# Side-chain requirements of a helical minibinder for cytochrome b5

The target is cytochrome b5 from Branchiostoma, a member of a family of small, heme-binding electron carriers. The site considered here is formed mainly by helices and loops, where hydrophobic side chains lie among histidines and acidic residues.

Target sequence: MGEQKKEQPDLKQFSQEEVDKHTTGTSAWIVIHDKVYDVTKFLEEHPGGEEVLLEQSGKDGTEAFEDVGHSEDARELMENYLIGELRDEDKAANKYPEKRDMWKSSGNGSTRCTLQ

Starting sequence of the 66-residue minibinder: SEIEELRRNIAYTAEMAERTRRELRRARRRGASEEEIRRIKARLAMYYMNLFLLKKELERAKRAQQ

Predicted complex (target, then binder):
């Protein structure tokens, strides 16, 4: 998969309200980089781990996912559990406009004339 | 080998999960903020997800060896 990411099929779009409904042992979803993953099967593997996974369900786990340092192979394996994405208005860039404007400035963010 | 590397990664990730569980217990005992507790729990959840993925990859590697 060299330099170019494989084209994804059309992803089903979910509202944050719908994602919020999937926080149980029979259906658990988590959001990473605005994509929605069904992590229900992950609950079975680690006794004592299901509680924290359920508490993370329905929420955005992007920061923690990156802090732990998942490999590119792990990211590809996560695609097997991908069920959709957040609709545009619920994506992080649109939900938290100040974070969108501060994504990665080349220096002091206040010096960017193109910031909205 | 691939299998040996995966086993090492699994062991490391399991150790990090255990350390994070201890961190969570200590944070609760000292009355850490709700925000700090939430962040520790989120990291712990991600270590468990990584363990699941690594174990699945190990299963695949073992089958390919046979």
């Amino acid at each position: 998969m060299g330099e170019q990411k494989k084209e994804q099929p059309d992803l089903k779009q979910f509202s944050q309200e719908e994602v919020d409904k999937h926080t149980t042992g029979t259906s658990a979803w988590i959001v990473i980089h605005d994509k929605v993953y069904d992590v229900t099967k992950f609950l079975e593997e680690h006794p004592g781990g299901e509680e924290v996974l359920l508490e993370q369900s329905g929420k955005d786990g992007t920061e923690a996912f990156e802090d732990v340092g998942h490999s590119e192979d792990a990211r590809e394996l996560m695609e097997n559990y991908l069920i959709g994405e957040l609709r545009d208005e619920d994506k992080a860039a649109n939900k938290y406009p100040e974070k969108r404007d501060m994504w990665k400035s080349s220096g002091n963010g206040s010096t960017r004339c193109t910031l909205q | 080998s691939e299998i040996e590397e995966l086993r090492r990664n699994i062991a490391y990730t399991a150790e990090m999960a255990e350390r994070t569980r201890r961190e969570l217990r200590r944070a609760r005992r000292r009355g850490a903020s709700e925000e700090e507790i939430r962040r520790i729990k989120a990291r712990l959840a991600m270590y468990y997800m990584n363990l699941f993925l690594l174990k699945k990859e190990l299963e695949r590697a073992k089958r390919a060896q046979q």

The starting binder engages the site through its second helix. Its Met49 and Leu53 lie against target Phe42 and Met78, its Tyr48 rests on target His46, Gly49 and Val52, and its Lys41 forms a salt bridge with target Glu55.

Each variant introduces replacements into the best binder so far, called the reference, and is compared with it. No experimental measurements are involved: structures and binding effects alike are computational predictions.

## 1. Positions 48, 52 and 53

For the variant changing tyrosine 48 to leucine, phenylalanine 52 to valine and leucine 53 to phenylalanine, the predicted affinity declines. Binder Leu48 keeps target His46, adding a backbone hydrogen bond, but no longer reaches Gly49 or Val52. Binder Val52 gives up target Lys41, Glu45 and Tyr81, while binder Phe53 exchanges target Phe42 for Ala74 and Tyr81. The new packing apparently fails to compensate for the old.

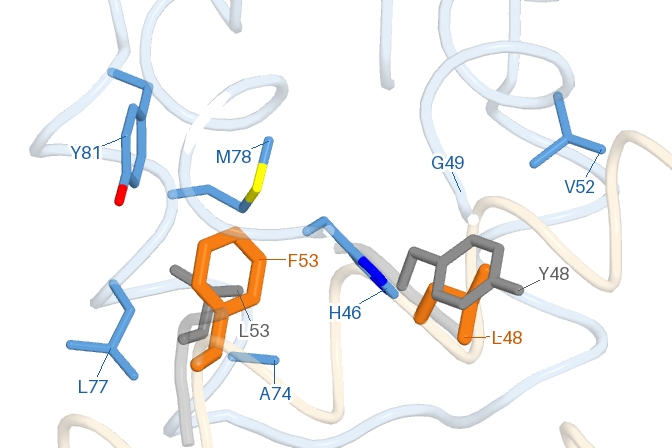
Leucine 53 to phenylalanine and tyrosine 48 to leucine, with old side chains gray, new ones orange, and target residues including His46, Val52 and Tyr81 blue. Only one of the repeated predictions is pictured each time, with dashes for its possible hydrogen bonds; only those that persist from model to model count as bonds in the text.

## 2. Positions 41, 43 and 53

Introduced into the reference, lysine 41 to asparagine, arginine 43 to methionine and leucine 53 to lysine produce a large loss in predicted binding. The complex cannot be modelled reliably. Plausibly, asparagine forfeits the salt bridge to target Glu55, while lysine brings a charge against the nonpolar target residues Phe42, Leu77 and Met78.

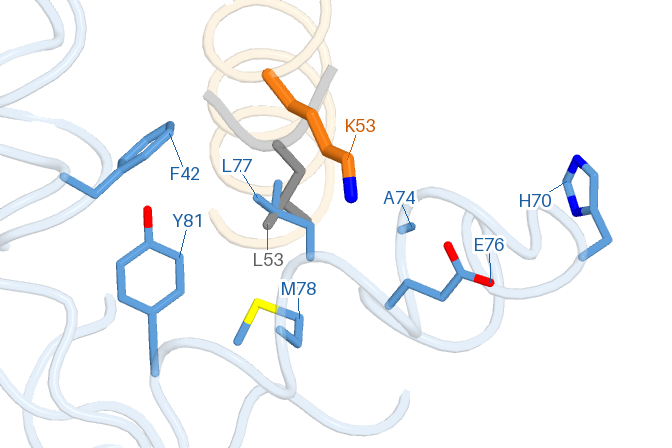
Leucine 53 to lysine, with target Phe42, Leu77 and Met78.

## 3. Positions 45, 51 and 55

Put simply, changing alanine 45 to valine, leucine 51 to valine and lysine 55 to glutamate is predicted to make the binder stick less tightly. Binder Val45 meets the same target residues as alanine did (Val52, Leu53 and Gln56), while positions 51 and 55 withdraw from target His46. Binder Met49 also loses target Leu53, and binder Leu53 loses target Phe42. The added bulk at 45 may hold the helix slightly away.

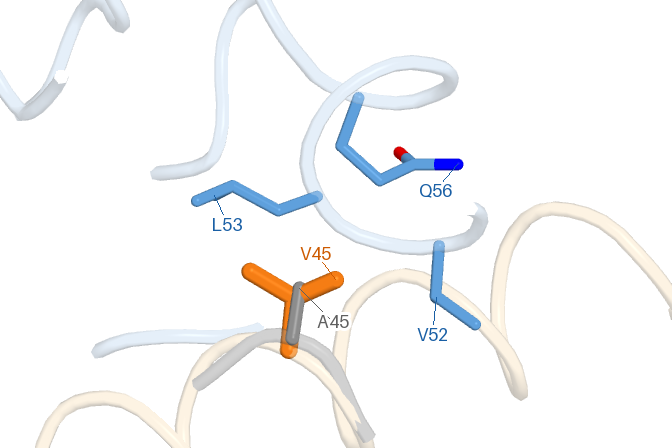
Alanine 45 to valine, with target Val52, Leu53 and Gln56.

## 4. Positions 44, 49 and 52

Changing leucine 44 to valine, methionine 49 to glutamate and phenylalanine 52 to serine greatly weakens predicted binding. No dependable bound structure emerges. In the reference, positions 49 and 52 both cover target Phe42, and a carboxylate and a small hydroxyl are probably poor partners for that ring.

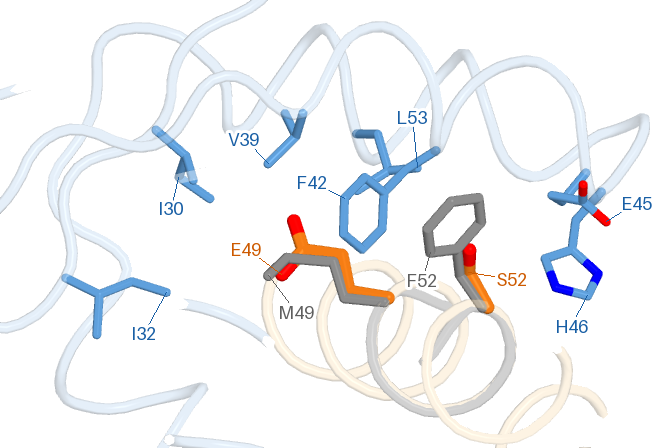
Methionine 49 to glutamate and phenylalanine 52 to serine, overlaid on the reference pose beside target Ile30, Phe42 and Glu45.

## 5. Positions 49, 50 and 52

Once methionine 49 is changed to isoleucine, asparagine 50 to phenylalanine and phenylalanine 52 to isoleucine, the binder is expected to grip about as tightly as the reference. Binder Ile49 keeps target Phe42 and Leu53 but loses Met78. Binder Phe50 leaves target His70 for Phe65, Val68 and Ala74, and binder Ile52 still covers target Phe42. Hydrophobic contact seems merely redistributed, and the replacements are not retained.

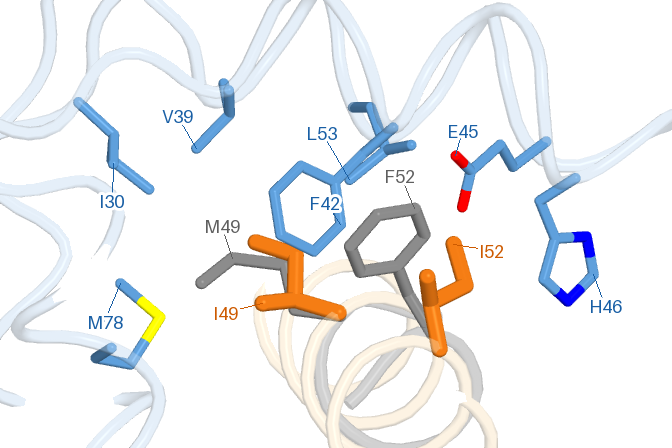
Methionine 49 and phenylalanine 52 each to isoleucine, with target Phe42, Glu45, Leu53 and Met78.

## 6. Positions 9, 60 and 62

The variant changing asparagine 9 to aspartate, arginine 60 to glutamate and lysine 62 to leucine is predicted to bind about as well. Binder Arg60 only grazes target Leu77 and Asn80, and none of the new side chains makes a persistent contact, which probably explains the tolerance. The starting design remains the reference.

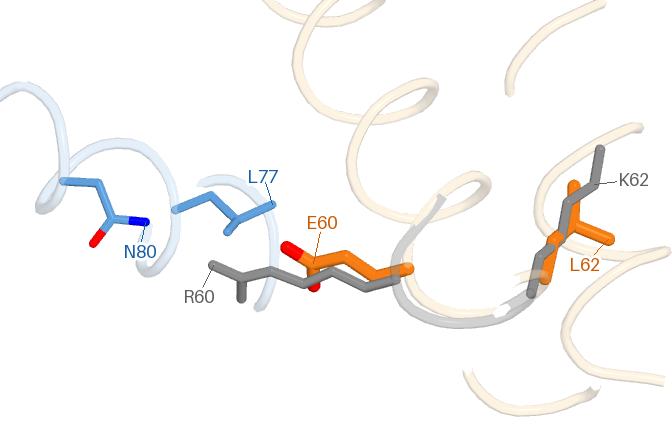
Arginine 60 to glutamate and lysine 62 to leucine, with target Leu77 and Asn80.

## 7. Positions 5, 50 and 52

For the variant changing glutamate 5 to arginine, asparagine 50 to aspartate and phenylalanine 52 to alanine, the predicted affinity improves. The binder's first helix now engages target Asp73 through a salt bridge from Arg5, packing from Leu6 and a hydrogen bond from Asn9. Binder Asp50 adds a hydrogen bond to target His70, against which asparagine only rested. Binder Ala52 keeps target Phe42 and Glu45 but relinquishes Lys41 and Tyr81.

The new polar pairings plausibly drive the gain, although no single replacement is isolated. This variant becomes the reference.

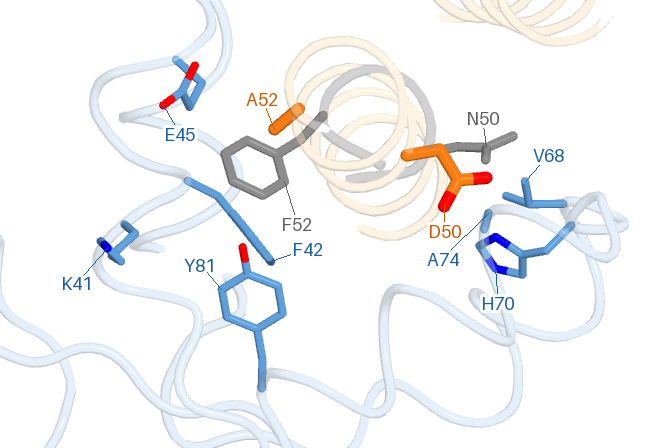
Phenylalanine 52 to alanine and asparagine 50 to aspartate, with target Phe42, Glu45 and His70.

## 8. Positions 39, 54 and 55

Introduced into the reference, arginine 39 to glutamine, leucine 54 to lysine and lysine 55 to arginine produce a loss in computed binding. These second-helix positions make marginal contact at most, before or after. Elsewhere, binder Leu6 and Asn9 disengage from target Asp73, and binder Asp50 loses its hydrogen bond to target His70. Because position 54 borders this region, lysine may disturb it indirectly.

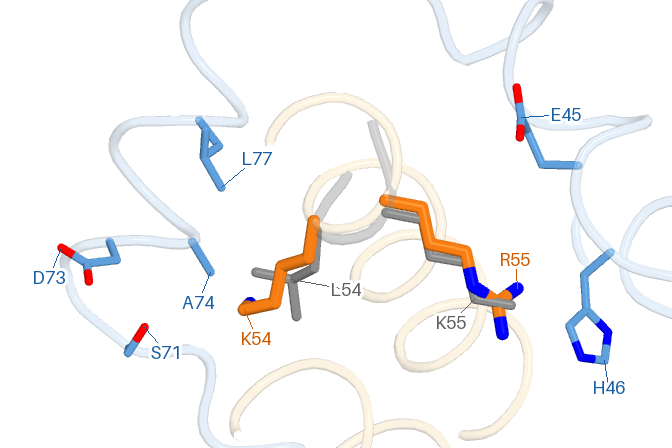
Leucine 54 to lysine and lysine 55 to arginine, with target His46, Asp73 and Ala74.

## 9. Positions 39, 52 and 53

Changing arginine 39 to asparagine, alanine 52 to tryptophan and leucine 53 to phenylalanine is predicted to make the binder stick far less tightly. Locally, contacts grow: binder Trp52 reaches target Tyr81 and hydrogen-bonds to Glu45, and binder Phe53 adds target Ala74. However, binder Leu6 and Asn9 lose target Asp73, and binder Glu57 loses target Leu77. The large rings may be accommodated at the expense of the overall fit.

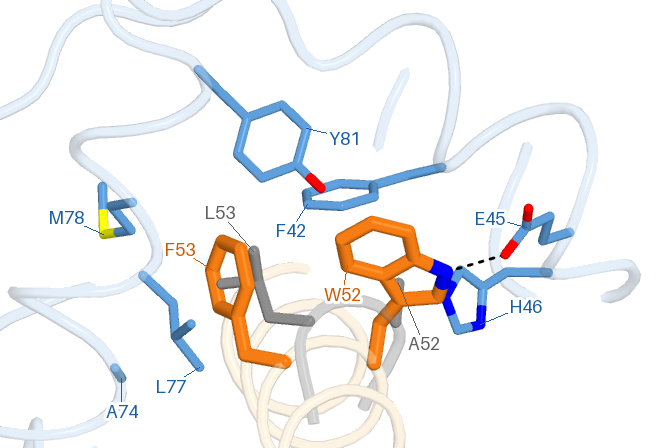
Leucine 53 to phenylalanine and alanine 52 to tryptophan, with target Phe42, Glu45, Ala74 and Tyr81.

## 10. Positions 49, 50 and 53

Changing methionine 49 to arginine, aspartate 50 to serine and leucine 53 to proline severely weakens predicted binding. The binder's placement becomes uncertain, so any explanation rests on the former contacts. Arginine would carry a charge toward target Phe42 and Met78, serine could lose the bond to target His70, and proline would tend to distort the binding helix.

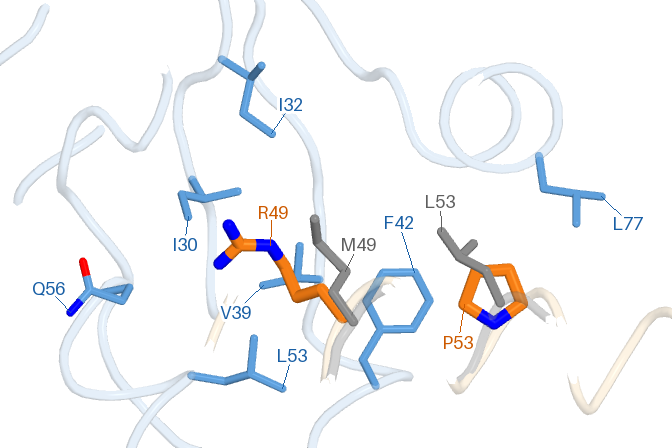
Methionine 49 to arginine and leucine 53 to proline, overlaid on the reference pose beside target Ile30, Phe42 and Leu77.

## 11. Positions 9, 41 and 45

Once asparagine 9 is changed to leucine, lysine 41 to isoleucine and alanine 45 to glutamate, the binder is expected to grip far more loosely than the reference. No convincing complex is obtained. Nonpolar side chains cannot reproduce the hydrogen bond to target Asp73 or the salt bridge to target Glu55. Glutamate also seems ill suited to the place alanine occupies against target Val52 and Leu53.

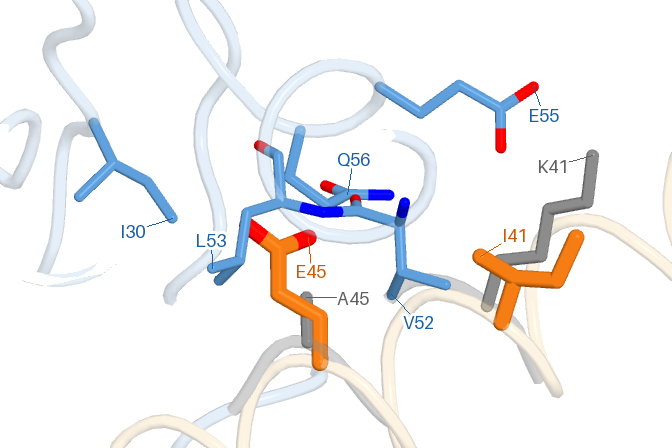
Alanine 45 to glutamate and lysine 41 to isoleucine, with target Val52, Leu53 and Glu55.

## 12. Positions 5, 48 and 53

The variant changing arginine 5 to glutamate, tyrosine 48 to glutamate and leucine 53 to isoleucine is predicted to bind worse. Reverting position 5 removes the salt bridge to target Asp73. Binder Glu48 hydrogen-bonds to target His46 but loses Gly48 and Val52, and binder Ile53 falls short of target Tyr81. Any of these losses could contribute, as could added negative charge near an acidic surface.

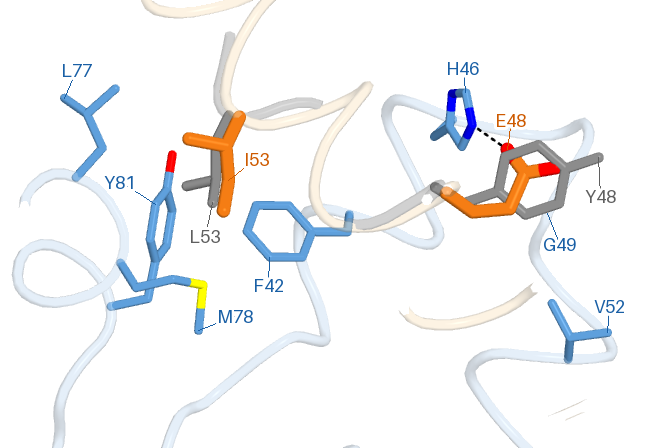
Leucine 53 to isoleucine and tyrosine 48 to glutamate, with target His46, Val52 and Tyr81.

## 13. Positions 42, 48 and 52

For the variant changing alanine 42 to phenylalanine, tyrosine 48 to methionine and alanine 52 to leucine, the predicted affinity declines sharply. The model yields no trustworthy arrangement. Binder Ala42 sits just within reach of target Gln56 and Ala64, so a ring there may collide with them. Removing the tyrosine and enlarging position 52 may add to the cost.

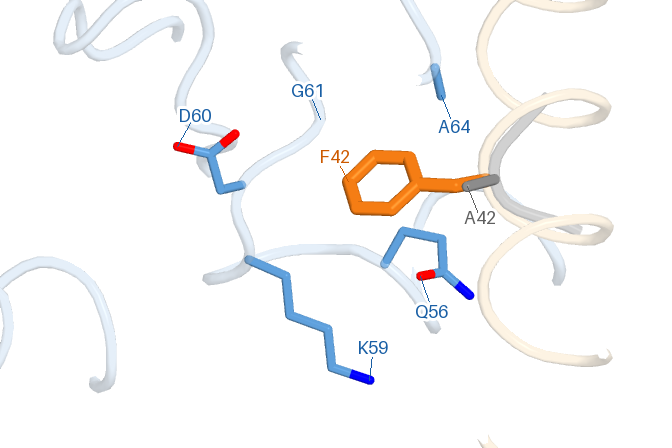
Alanine 42 to phenylalanine, with target Gln56, Gly61 and Ala64.

## 14. Positions 46, 49 and 56

Introduced into the reference, methionine 46 to isoleucine, methionine 49 to isoleucine and lysine 56 to isoleucine produce a gain in predicted binding. Binder Ile49 keeps target Phe42 and Met78 and adds Ile30, Val39 and Leu53. Binder Ile46 retains target Ala64, Phe65 and Val68, losing Gly61, while binder Ile56 trades a salt bridge with target Glu45 for contact with Phe42.

Fuller hydrophobic packing is a likely explanation. However, isoleucine 49 also appears in the neutral variant 5, so any benefit from it may depend on its neighbours. All three replacements enter the reference.

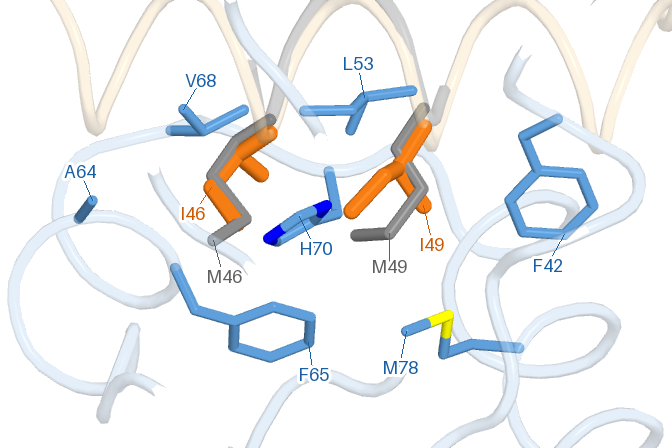
Methionines 46 and 49 to isoleucine, with target Phe42, Leu53, Phe65 and Met78.

## 15. Positions 9, 55 and 60

Changing asparagine 9 to aspartate, lysine 55 to methionine and arginine 60 to glutamate is predicted to leave the binder sticking much as before. Binder Asp9 still touches target Ser71, but places a like charge near Asp73 instead of a hydrogen bond. Position 55 loses target His46, and position 60 stays out of contact. The contacts do not explain why these apparent penalties matter so little. The reference is unchanged.

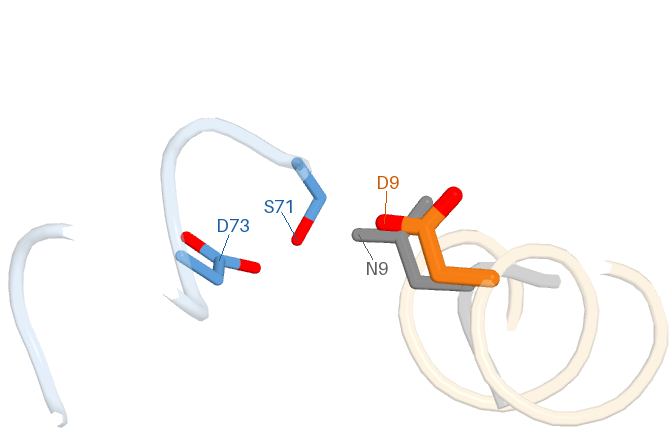
Asparagine 9 to aspartate, with target Ser71 and Asp73.

## 16. Positions 12, 44 and 52

Changing tyrosine 12 to phenylalanine, leucine 44 to valine and alanine 52 to valine greatly weakens computed binding. Both valines keep their predecessors' partners, and position 12, in the first helix, loses only a glancing contact with target Gly69. Further along, binder Lys55 and Ile56 separate from target His46 and Phe42, respectively. Branching at 52 may displace this end of the helix, although the contacts scarcely account for so large a loss.

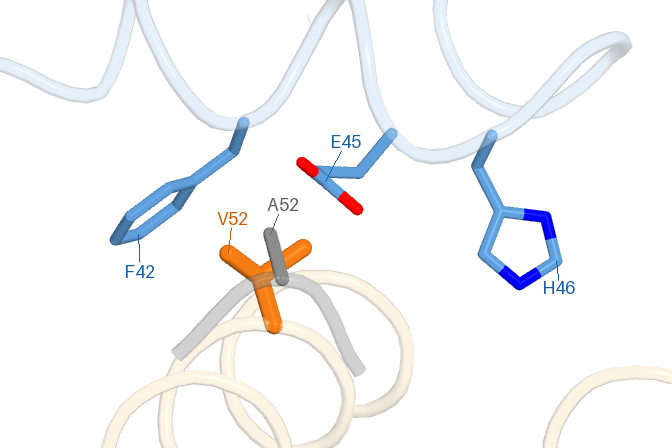
Alanine 52 to valine, with target Phe42, Glu45 and His46.

## 17. Positions 55, 57 and 60

Once lysine 55 is changed to methionine, glutamate 57 to arginine and arginine 60 to glutamate, the binder is expected to grip more tightly than the reference. The contacts offer little explanation: binder Arg57 lies against target Leu77 as glutamate did, binder Met55 only brushes target His46, and binder Glu60 has no stable partner.

Variant 15 shares the replacements at 55 and 60, which points toward Arg57, perhaps through attraction to the acidic target. That variant also alters position 9, however, so the comparison is inconclusive. The three replacements are carried forward.

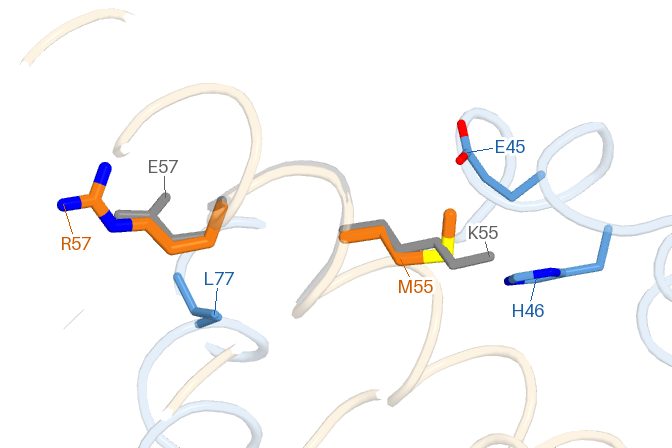
Lysine 55 to methionine and glutamate 57 to arginine, with target Glu45, His46 and Leu77.

## 18. Positions 6, 49 and 56

The variant changing leucine 6 to alanine, isoleucine 49 to proline and isoleucine 56 to methionine is predicted to bind far worse. Binder Pro49 loses target Ile30, Val39 and Met78 and, lacking a backbone amide hydrogen, probably destabilizes the helix. Binder Ala6 no longer reaches target Asp73, and binder Met56 leaves target Phe42, so packing diminishes at both the centre and the edge.

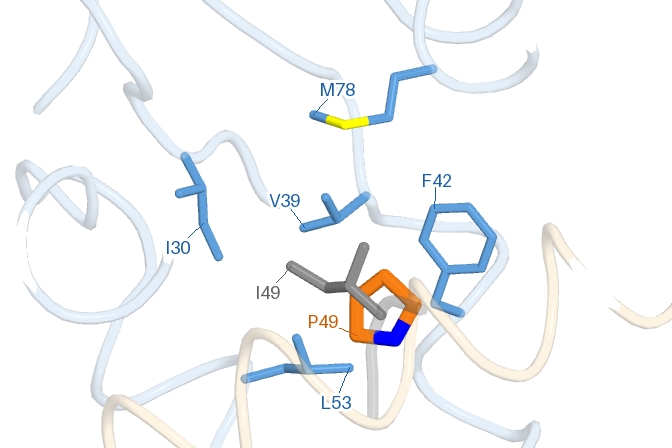
Isoleucine 49 to proline, with target Ile30, Val39, Phe42, Leu53 and Met78.

## The final design and the preferences of the site

The best design is variant 17, which also carries the replacements of variants 7 and 14. It is predicted to bind far better than the starting design, and its interface is modelled with confidence.

Final sequence: SEIERLRRNIAYTAEMAERTRRELRRARRRGASEEEIRRIKARLAIYYIDLALLMIRLEEAKRAQQ

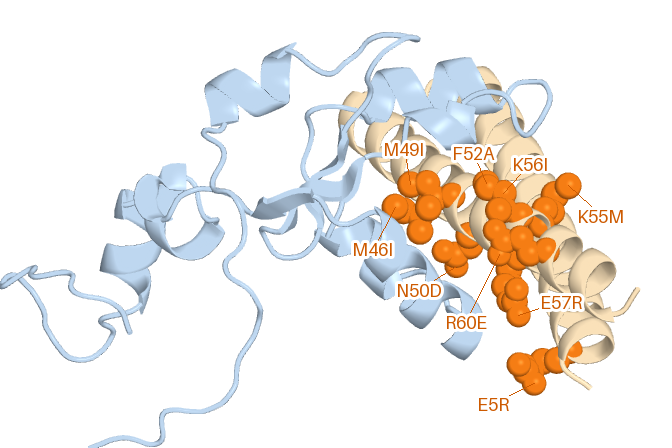
The final complex, with the target pale blue, the binder pale orange and side chains that differ from the start as orange spheres.

The predictions favor an aliphatic centre on the binder's second helix. Ile49 fits among target Ile30, Val39, Phe42, Leu53 and Met78. Binder Leu53 spans target Phe42, Leu77, Met78 and Tyr81, binder Ile46 covers target Phe65 and Val68, and binder Ile56 adjoins target Phe42. Beside this centre, the favored binder has small alanines at 45 and 52 and a tyrosine at 48 lying across target His46, Gly49 and Val52.

At the rim, the predictions favor complementary polar groups: binder Lys41 for target Glu55, binder Asp50 for target His70, and binder Arg5, supported by Leu6, for target Asp73. Arginine at binder position 57 may also help.

They disfavor binders with charge at 45, 49 or 53, proline in the binding helix, or large rings at 42 or 53, as well as those that enlarge position 52 once alanine is in place. Because every variant combines replacements, these preferences are better supported as a pattern than as rules for single residues.